# Tuning a nanobody against a nuclear transport factor 2 family protein

The starting design was a nanobody that set all three CDR loops against its target, a nuclear transport factor 2 family protein from Oceanospirillales. All structures and binding effects described here were computed, not measured.

Target sequence: MTSIENAVNNLQVLCRAGNVDKLQAECFTPQAMICGEGAPGIASGEATIREVLGYVLEATPNLSISITQAQEITPSVVSTWLQWSCPSDEGPIEFRSLAVWKKVDETWKIVSDMYGLGRF

Starting nanobody: DVQLVESGGGLVQAGGSLGLSCAASGTILRTIAKGWYRQAPGKQREMVATSTGRGRINYADSAKGRFTISRDNAKNTVYLQMNSLKPEDTAVYYCNYLALVSLFQPEDYWGQGTQVTVSS

Predicted starting complex, target first:
Amino acid sequence: MTSIENAVNNLQVLCRAGNVDKLQAECFTPQAMICGEGAPGIASGEATIREVLGYVLEATPNLSISITQAQEITPSVVSTWLQWSCPSDEGPIEFRSLAVWKKVDETWKIVSDMYGLGRF
Amino acid sequence: DVQLVESGGGLVQAGGSLGLSCAASGTILRTIAKGWYRQAPGKQREMVATSTGRGRINYADSAKGRFTISRDNAKNTVYLQMNSLKPEDTAVYYCNYLALVSLFQPEDYWGQGTQVTVSS
């Protein structure tokens, strides 16, 4: 077990719970930036991030996340290549992301995430 | 190229029932919300019922207890069963999808509307 594995598990639990405020507070830094496939640009700022997370969470209620690869950049900075899977009666979706995590007060929080449709 | 087609409107006597349906065509990744709105002559369009991807249902006060929203995700269809109809329910009923075509920001789609007329 690693602390980054626990952080990704917590991310999955909070995503499945659908509480966007708790997800944002526990898993993302206030300065986080995200960008999804098809986005007009990089989303930043707490209100904008909350809005994007809300839409994604509403669309992916049975979400699961696995680490395809993880890379320690420094003792306090890790990147993870994540596979996201969501079954649904609207059809399954698969998407991939690169998440960069920073250690903040002994917890890991996402500072950057870029994601798009597909599988590794 | 998402298109919504409503059906099921018509003329009914007070106390009667009608079922509306709305089928979506085109490529949708996920729906955030599906719903029914109505607009009576000289009035603003108002929400009647909505259903979200996580299953939350909201009704206007005027609809509670009489109207039921449901959906068949395999057919990409949303329904509105209207019972105990009143002349005040006379309006054009519009179907609305708030839908993701990418994993970022949803767009609103509207049908052309179907007339419901409740005679006294």

Numbering is sequential along each chain, and residues belong to the binder unless assigned to the target.

In CDR1, R30 hydrogen-bonded to the target backbone, T31 bonded to target E90, and I32 rested on the target helix bearing Y55, E58 and A59. In CDR2, T52 engaged target E58, while R54 bonded to the backbone of target C15, R16 and L57. CDR3 supplied nonpolar contacts through L103, F104 and P106. This design was the first reference, the running best from which each candidate was made and against which it was judged.

## 1. I32W, L100Y and P106S

With I32W, L100Y and P106S, predicted affinity fell sharply. All three original residues lay against or near target Y55, and the candidate had no reliable bound pose. Two added aromatic side chains may have crowded that helix, though no single mutation could be blamed.

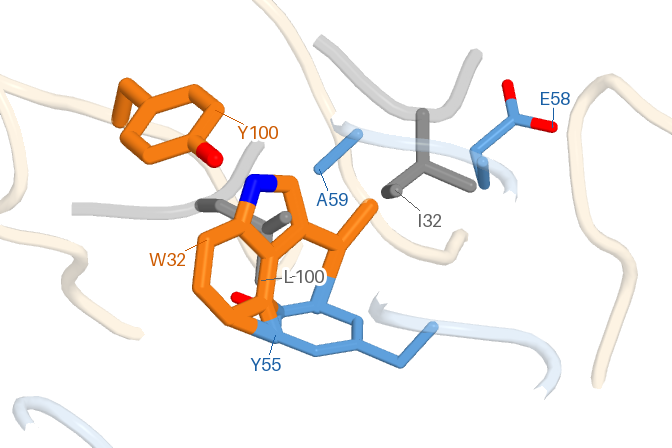
I32W and L100Y are shown near target Y55, E58 and A59, with old side chains gray, new ones orange and target residues blue. In every panel, a dashed line is a polar contact in that particular model; the text counts only contacts that most of the models share.

## 2. R30I, K34R and R54Y

Against the reference, the candidate with R30I, K34R and R54Y was predicted to bind far more weakly. It could not be placed with confidence. K34 had made no steady contact, so losing two arginines that bonded to the target backbone seemed the likelier cause.

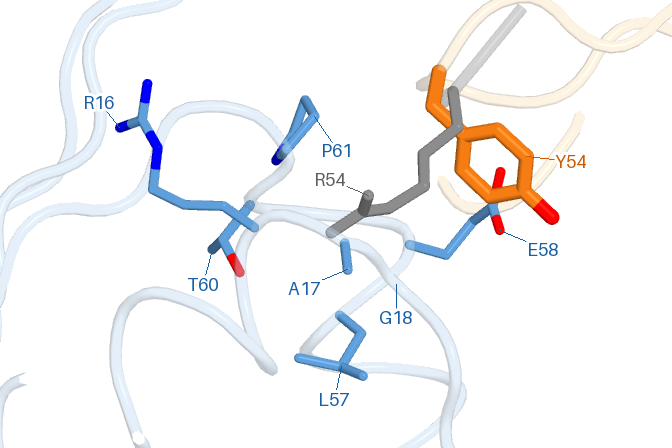
R54Y is laid onto the earlier pose beside target R16, L57, E58 and P61.

## 3. R30L

The binder was altered by R30L, and its modelled grip tightened. Arginine's hydrogen bonds to the backbone of target A59, C86 and G91 gave way to leucine packing against target A59, T60 and I93. Elsewhere, K34 gained a salt bridge to target D89, I28 met target E90, and S102 met target G38. These additions, with a nonpolar side chain on a largely nonpolar patch, may have outweighed the lost bonds. This candidate became the reference.

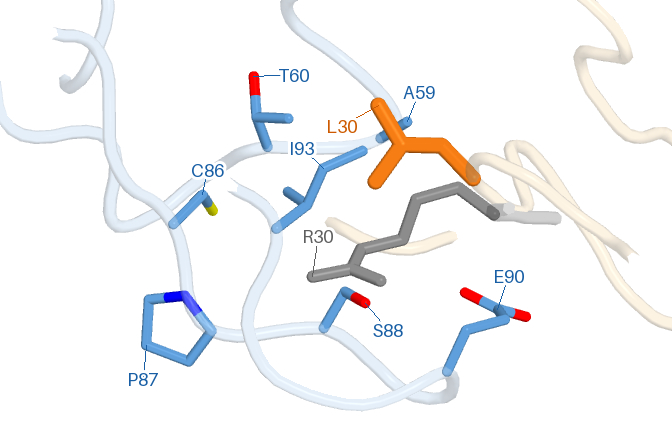
R30L is shown among target A59, T60, C86, E90 and I93.

## 4. L30R, R56S and F104M

The set L30R, R56S and F104M was worth a look because it impaired predicted binding. R30 recovered its backbone bonds, but the bridge from K34 to target D89 disappeared, and S56 lost arginine's glancing contact with target E58. M104 kept phenylalanine's contacts with target A39, A43 and V52 while adding target I34, C35 and Y115. The three effects could not be separated.

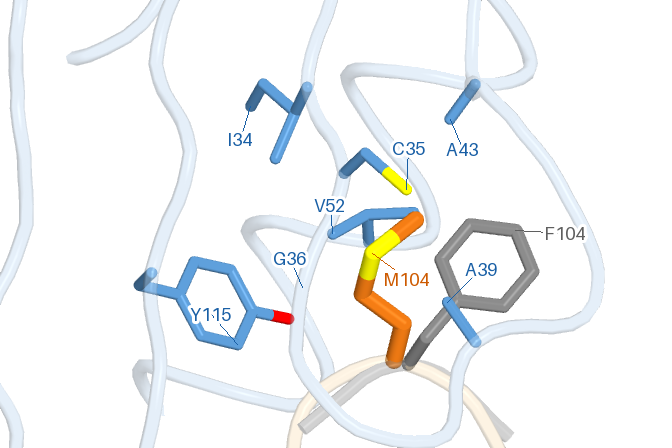
F104M is shown with target I34, C35, A39, A43, V52 and Y115.

## 5. L29I, L30P and R54Q

Provided L29I, L30P and R54Q were present, the binder's hold was expected to loosen greatly. No dependable pose emerged. Both leucines had touched target I93, and proline may have distorted their loop. Glutamine also lacked the reach and charge of R54.

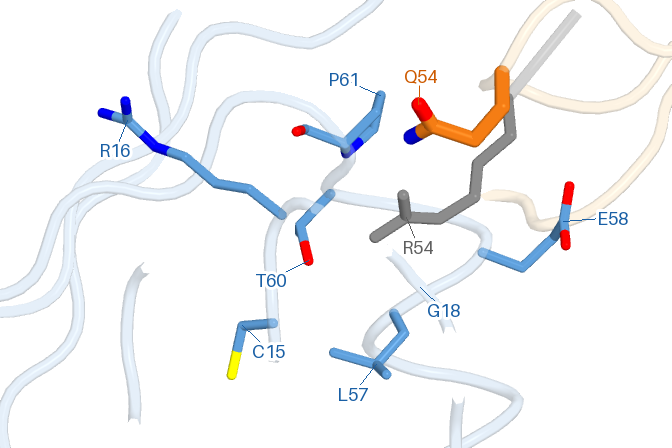
R54Q is overlaid on the earlier pose near target C15, R16, L57 and E58.

## 6. R54Y

With R54Y alone, computed affinity dropped steeply, and the binder's placement became uncertain. R54 had bonded to the backbone of target C15, R16 and L57, near the ends of two helices. Arginine can donate several hydrogen bonds to the carbonyls exposed at such sites, a role that tyrosine's single hydroxyl probably could not fill.

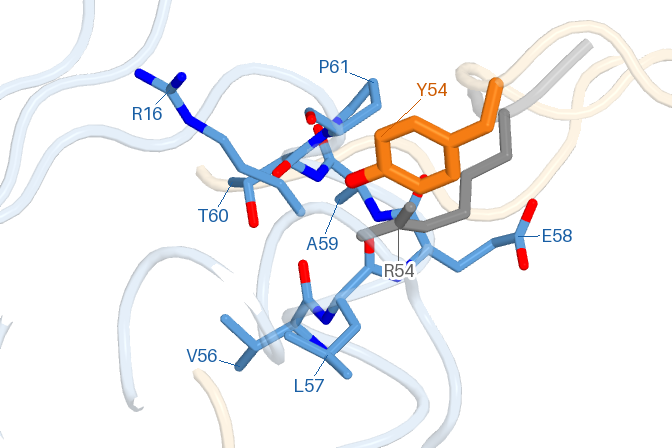
R54Y is superimposed on the earlier pose with target R16, V56, L57, E58 and P61.

## 7. G53E, L100V and S102W

Compared with the reference, G53E, L100V and S102W gave much weaker predicted binding. No convincing complex was obtained. G53 had grazed target E58, so glutamate there may have met charge repulsion. Tryptophan may also have been too large where S102 touched target G38.

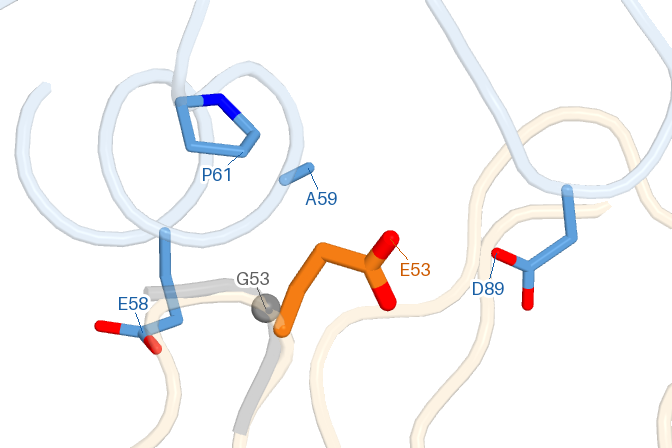
G53E is shown beside target E58, A59, P61 and D89.

## 8. F104M

Altering the binder by F104M tightened its predicted grip. Methionine retained the contacts with target A39, A43 and V52 and exchanged target P40 for C35 and G36. Its flexible chain may have let CDR3 settle more closely, since L100, S102 and Q105 gained contacts with target V56, A39 and P40, respectively. The reference now carried R30L and F104M.

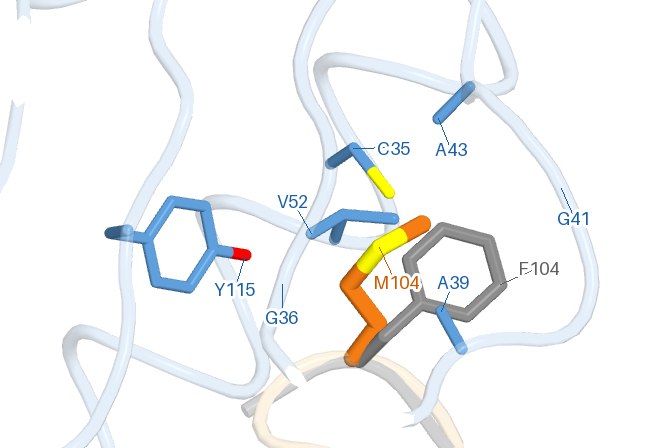
F104M is shown among target C35, G36, A39, A43 and V52.

## 9. L30R, S102G and M104F

Together, L30R, S102G and M104F were notable for severely impairing modelled binding. G102 lost serine's contacts with target G38 and A39, and F104 touched only target Y115. R30 regained some backbone bonds, but K34 and R71 lost their salt bridges to target D89. Both earlier gains had been reversed, and glycine may additionally have made CDR3 too flexible.

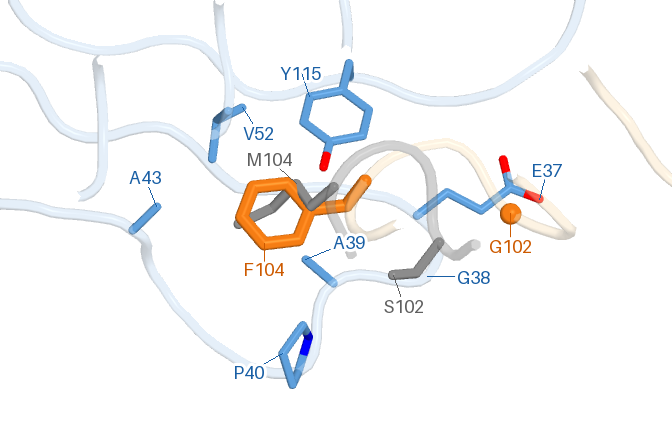
M104F and S102G are shown with target G38, A39, V52 and Y115.

## 10. I32T, K34Y and R56S

Once I32T, K34Y and R56S were present, the predicted hold loosened drastically. The pose was left unresolved. In the reference, K34 and R56 formed salt bridges with target D89 and E58, while I32 leaned on target Y55 and E58. Removing two positive charges plausibly spoiled the match to this acidic surface.

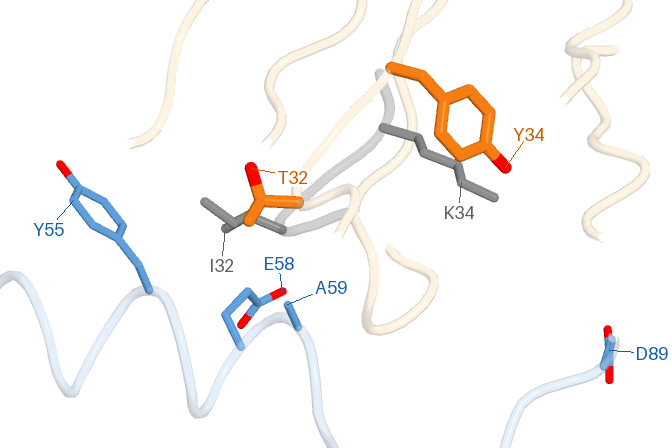
I32T and K34Y are shown near target Y55, E58, A59 and D89.

## 11. I28T, L29Y and L100Y

With I28T, L29Y and L100Y, predicted affinity fell a long way, and no trustworthy pose was found. L29 had nestled against target I93 and L117, and L100 against target Y55 and V56. The larger, more polar tyrosines may have fitted these hydrophobic patches poorly.

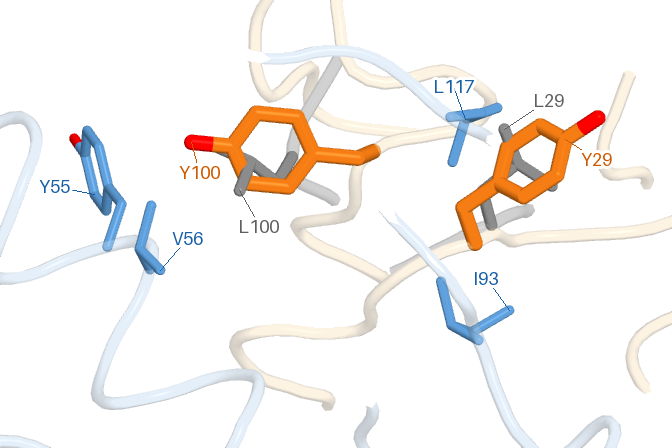
L29Y and L100Y are shown with target Y55, V56, I93 and L117.

## 12. L103S

Relative to the reference, L103S was computed to bind more weakly. Leucine had covered target Y115, G116 and L117, whereas serine only brushed target E37, G38 and L117. M104 gained a backbone hydrogen bond with target E37, apparently too little to repay the lost hydrophobic packing in this setting.

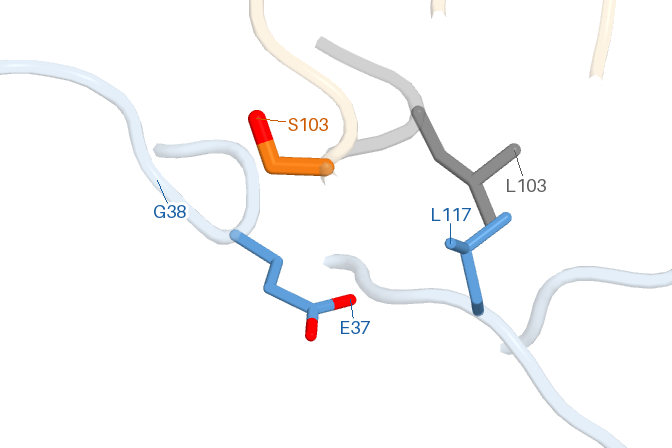
L103S is shown near target E37, G38 and L117, with the old binder laid onto the new pose.

## 13. T31K, R54V and R56Y

The binder received T31K, R54V and R56Y, and its modelled grip loosened greatly. Its position could not be established. T31 had hydrogen-bonded to target E90 and R56 had paired with target E58, but replacing R54 with a short nonpolar residue may have been damaging enough alone.

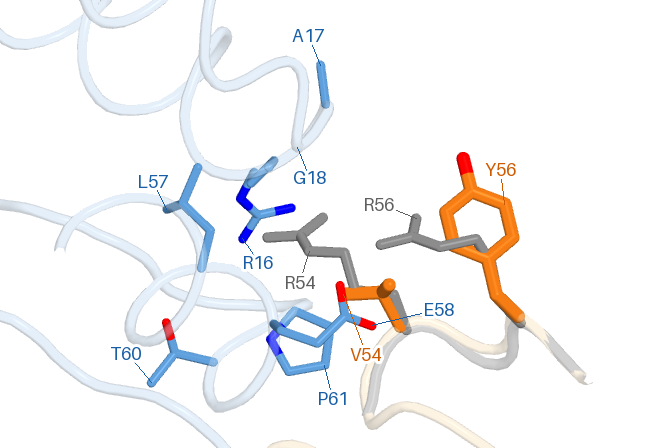
R54V and R56Y are laid onto the earlier pose beside target R16, L57, E58 and P61.

## 14. I32K, R54L and S102K

The combination of I32K, R54L and S102K merited attention because it strongly impaired predicted binding. It yielded no credible pose. Leucine could not reproduce the side-chain bonds of R54, and lysines at two packing positions brought no rescue. This suggested that the placement of positive charge mattered more than its amount.

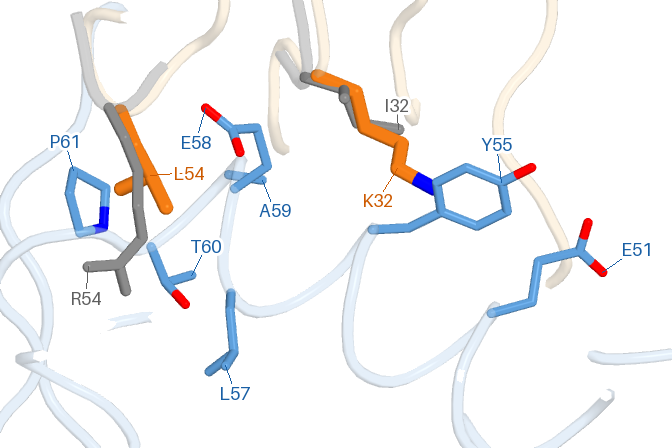
R54L and I32K are overlaid on the earlier pose near target E51, Y55, L57 and E58.

## 15. L30R, G53A and M104F

Provided L30R, G53A and M104F were present, the hold was expected to loosen. A53 engaged target E58 more closely than glycine had, but F104 reached only target A39 and P40. As R30 returned to the target backbone, K34 again lost its bridge to target D89. The two reversions could explain the decline, leaving alanine's effect unknown.

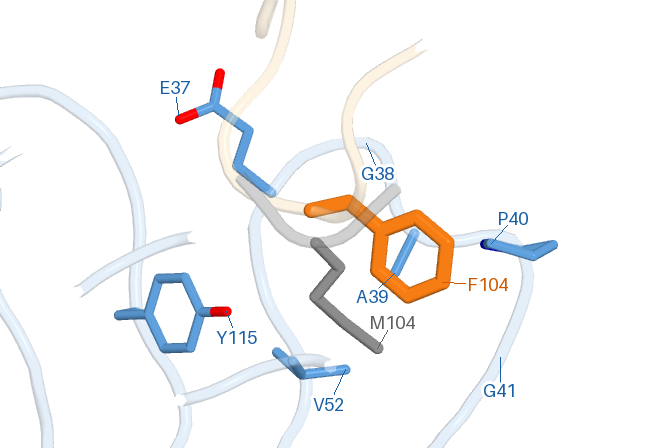
M104F is shown with target A39, P40, V52 and Y115.

## 16. L100M

With L100M, computed affinity fell sharply. Leucine had rested on target Y55 and V56, while methionine merely skimmed the former, and S102 lost contact with target A39. Leucine's branched shape probably suited the helix better, although these modest changes did not fully explain so large a drop.

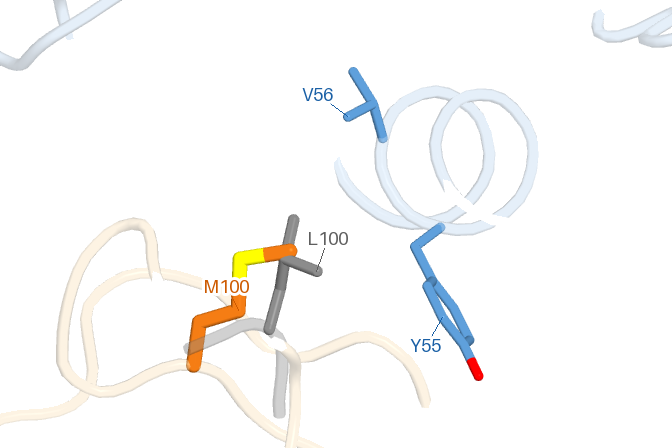
L100M is shown beside target Y55 and V56.

## 17. L30R, I32V and L103S

Against the reference, L30R, I32V and L103S gave stronger predicted binding. R30 restored its backbone bonds and added a salt bridge to target E90, although the bridges to target D89 were lost. V32 kept isoleucine's contacts with target Y55 and E58.

In CDR3, S103 hydrogen-bonded to the backbone of target E37, as did the backbones of M104 and Q105. M104 now covered target F95, Y115, G116 and L117, taking over the surface that L103 had vacated. Serine alone had been unfavorable, and leucine had earlier outperformed R30, so the benefit apparently depended on context. I32V was never tested alone. This candidate became the reference.

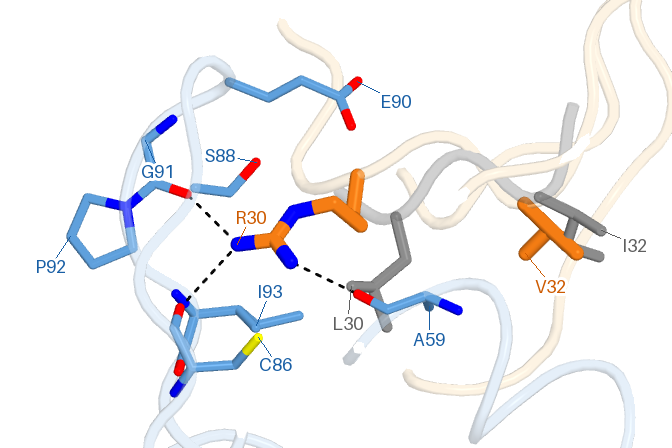
L30R and I32V are shown with target A59, C86, E90, G91 and I93.

## 18. R30L, R54I and P106I

The binder was changed by R30L, R54I and P106I, and its predicted grip slackened severely. No pose could be assigned confidently. Losing R54 was again a likely cause, though the candidate also gave up the bridge from R30 to target E90 and the proline against target Y55.

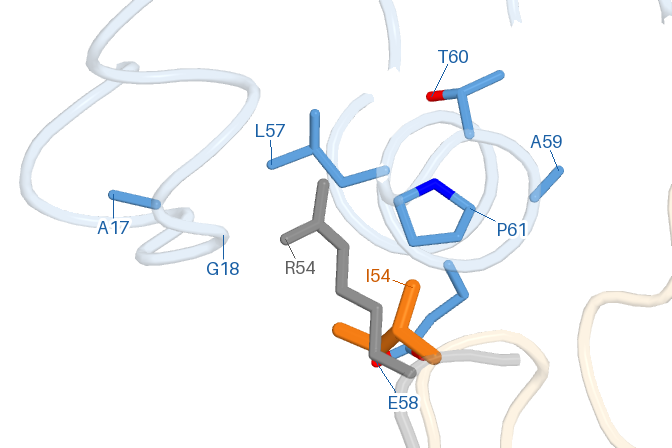
R54I is laid onto the earlier pose near target G18, L57, E58, T60 and P61.

## 19. M104F, Q105G and P106V

The set M104F, Q105G and P106V was instructive because it greatly impaired computed binding. The bound arrangement became uncertain. M104 had covered the patch around target Y115, Q105 had hydrogen-bonded to target Y55, and P106 had rested on that same ring. Replacing all three may have disrupted the loop shape that paired with target E37.

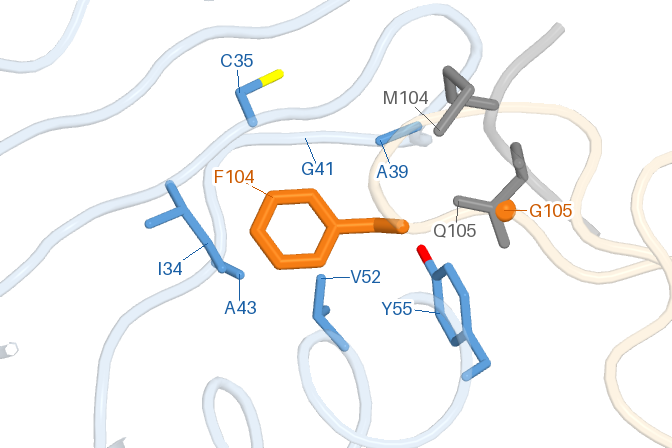
M104F and Q105G are overlaid on the earlier pose near target C35, A39, V52 and Y55.

## The final design and what the target wants

Candidate 17 was the best overall, with a confidently modelled interface and far stronger predicted binding than the start. Because position 30 had returned to arginine, its net mutations were I32V, L103S and F104M.

Final nanobody: DVQLVESGGGLVQAGGSLGLSCAASGTILRTVAKGWYRQAPGKQREMVATSTGRGRINYADSAKGRFTISRDNAKNTVYLQMNSLKPEDTAVYYCNYLALVSSMQPEDYWGQGTQVTVSS

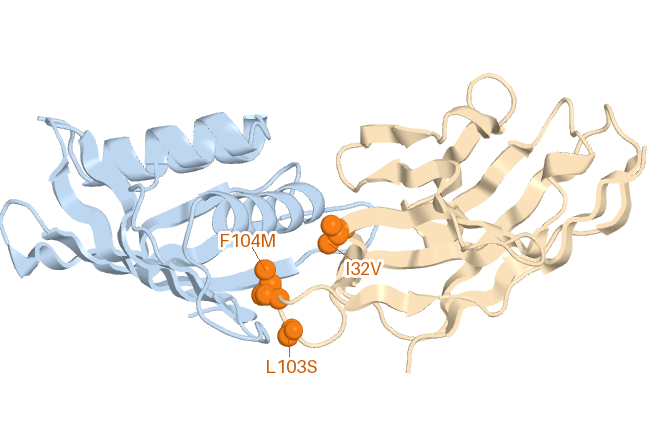
The whole final complex is shown with the target pale blue, the binder pale orange and side chains that differ from the start as orange spheres.

The predictions most consistently favored arginine at binder position 54, bonding to the backbone of target C15, R16, L57 and T60. Every candidate lacking it fared far worse, although only tyrosine was tested alone. The best model also met target E58 and E90 with hydroxyls at T52 and T31 and positive charges at R56 and R30. Position 30 accepted leucine or arginine, depending on the other residues, and both covered target A59 and I93.

Around target Y55, the predictions favored compact nonpolar residues: valine or isoleucine at 32, leucine at 100 and proline at 106. They also favored hydrophobic cover for target Y115 and L117, supplied by L103 or, in the best design, by M104 while S103 and the CDR3 backbone engaged target E37.

The clearest changes to avoid were replacing R54 and putting methionine at 100. On the less direct evidence of combined mutations, the predictions also disfavored bulky aromatics beside target Y55 and stripping positive charge from the face that met target E58 and D89.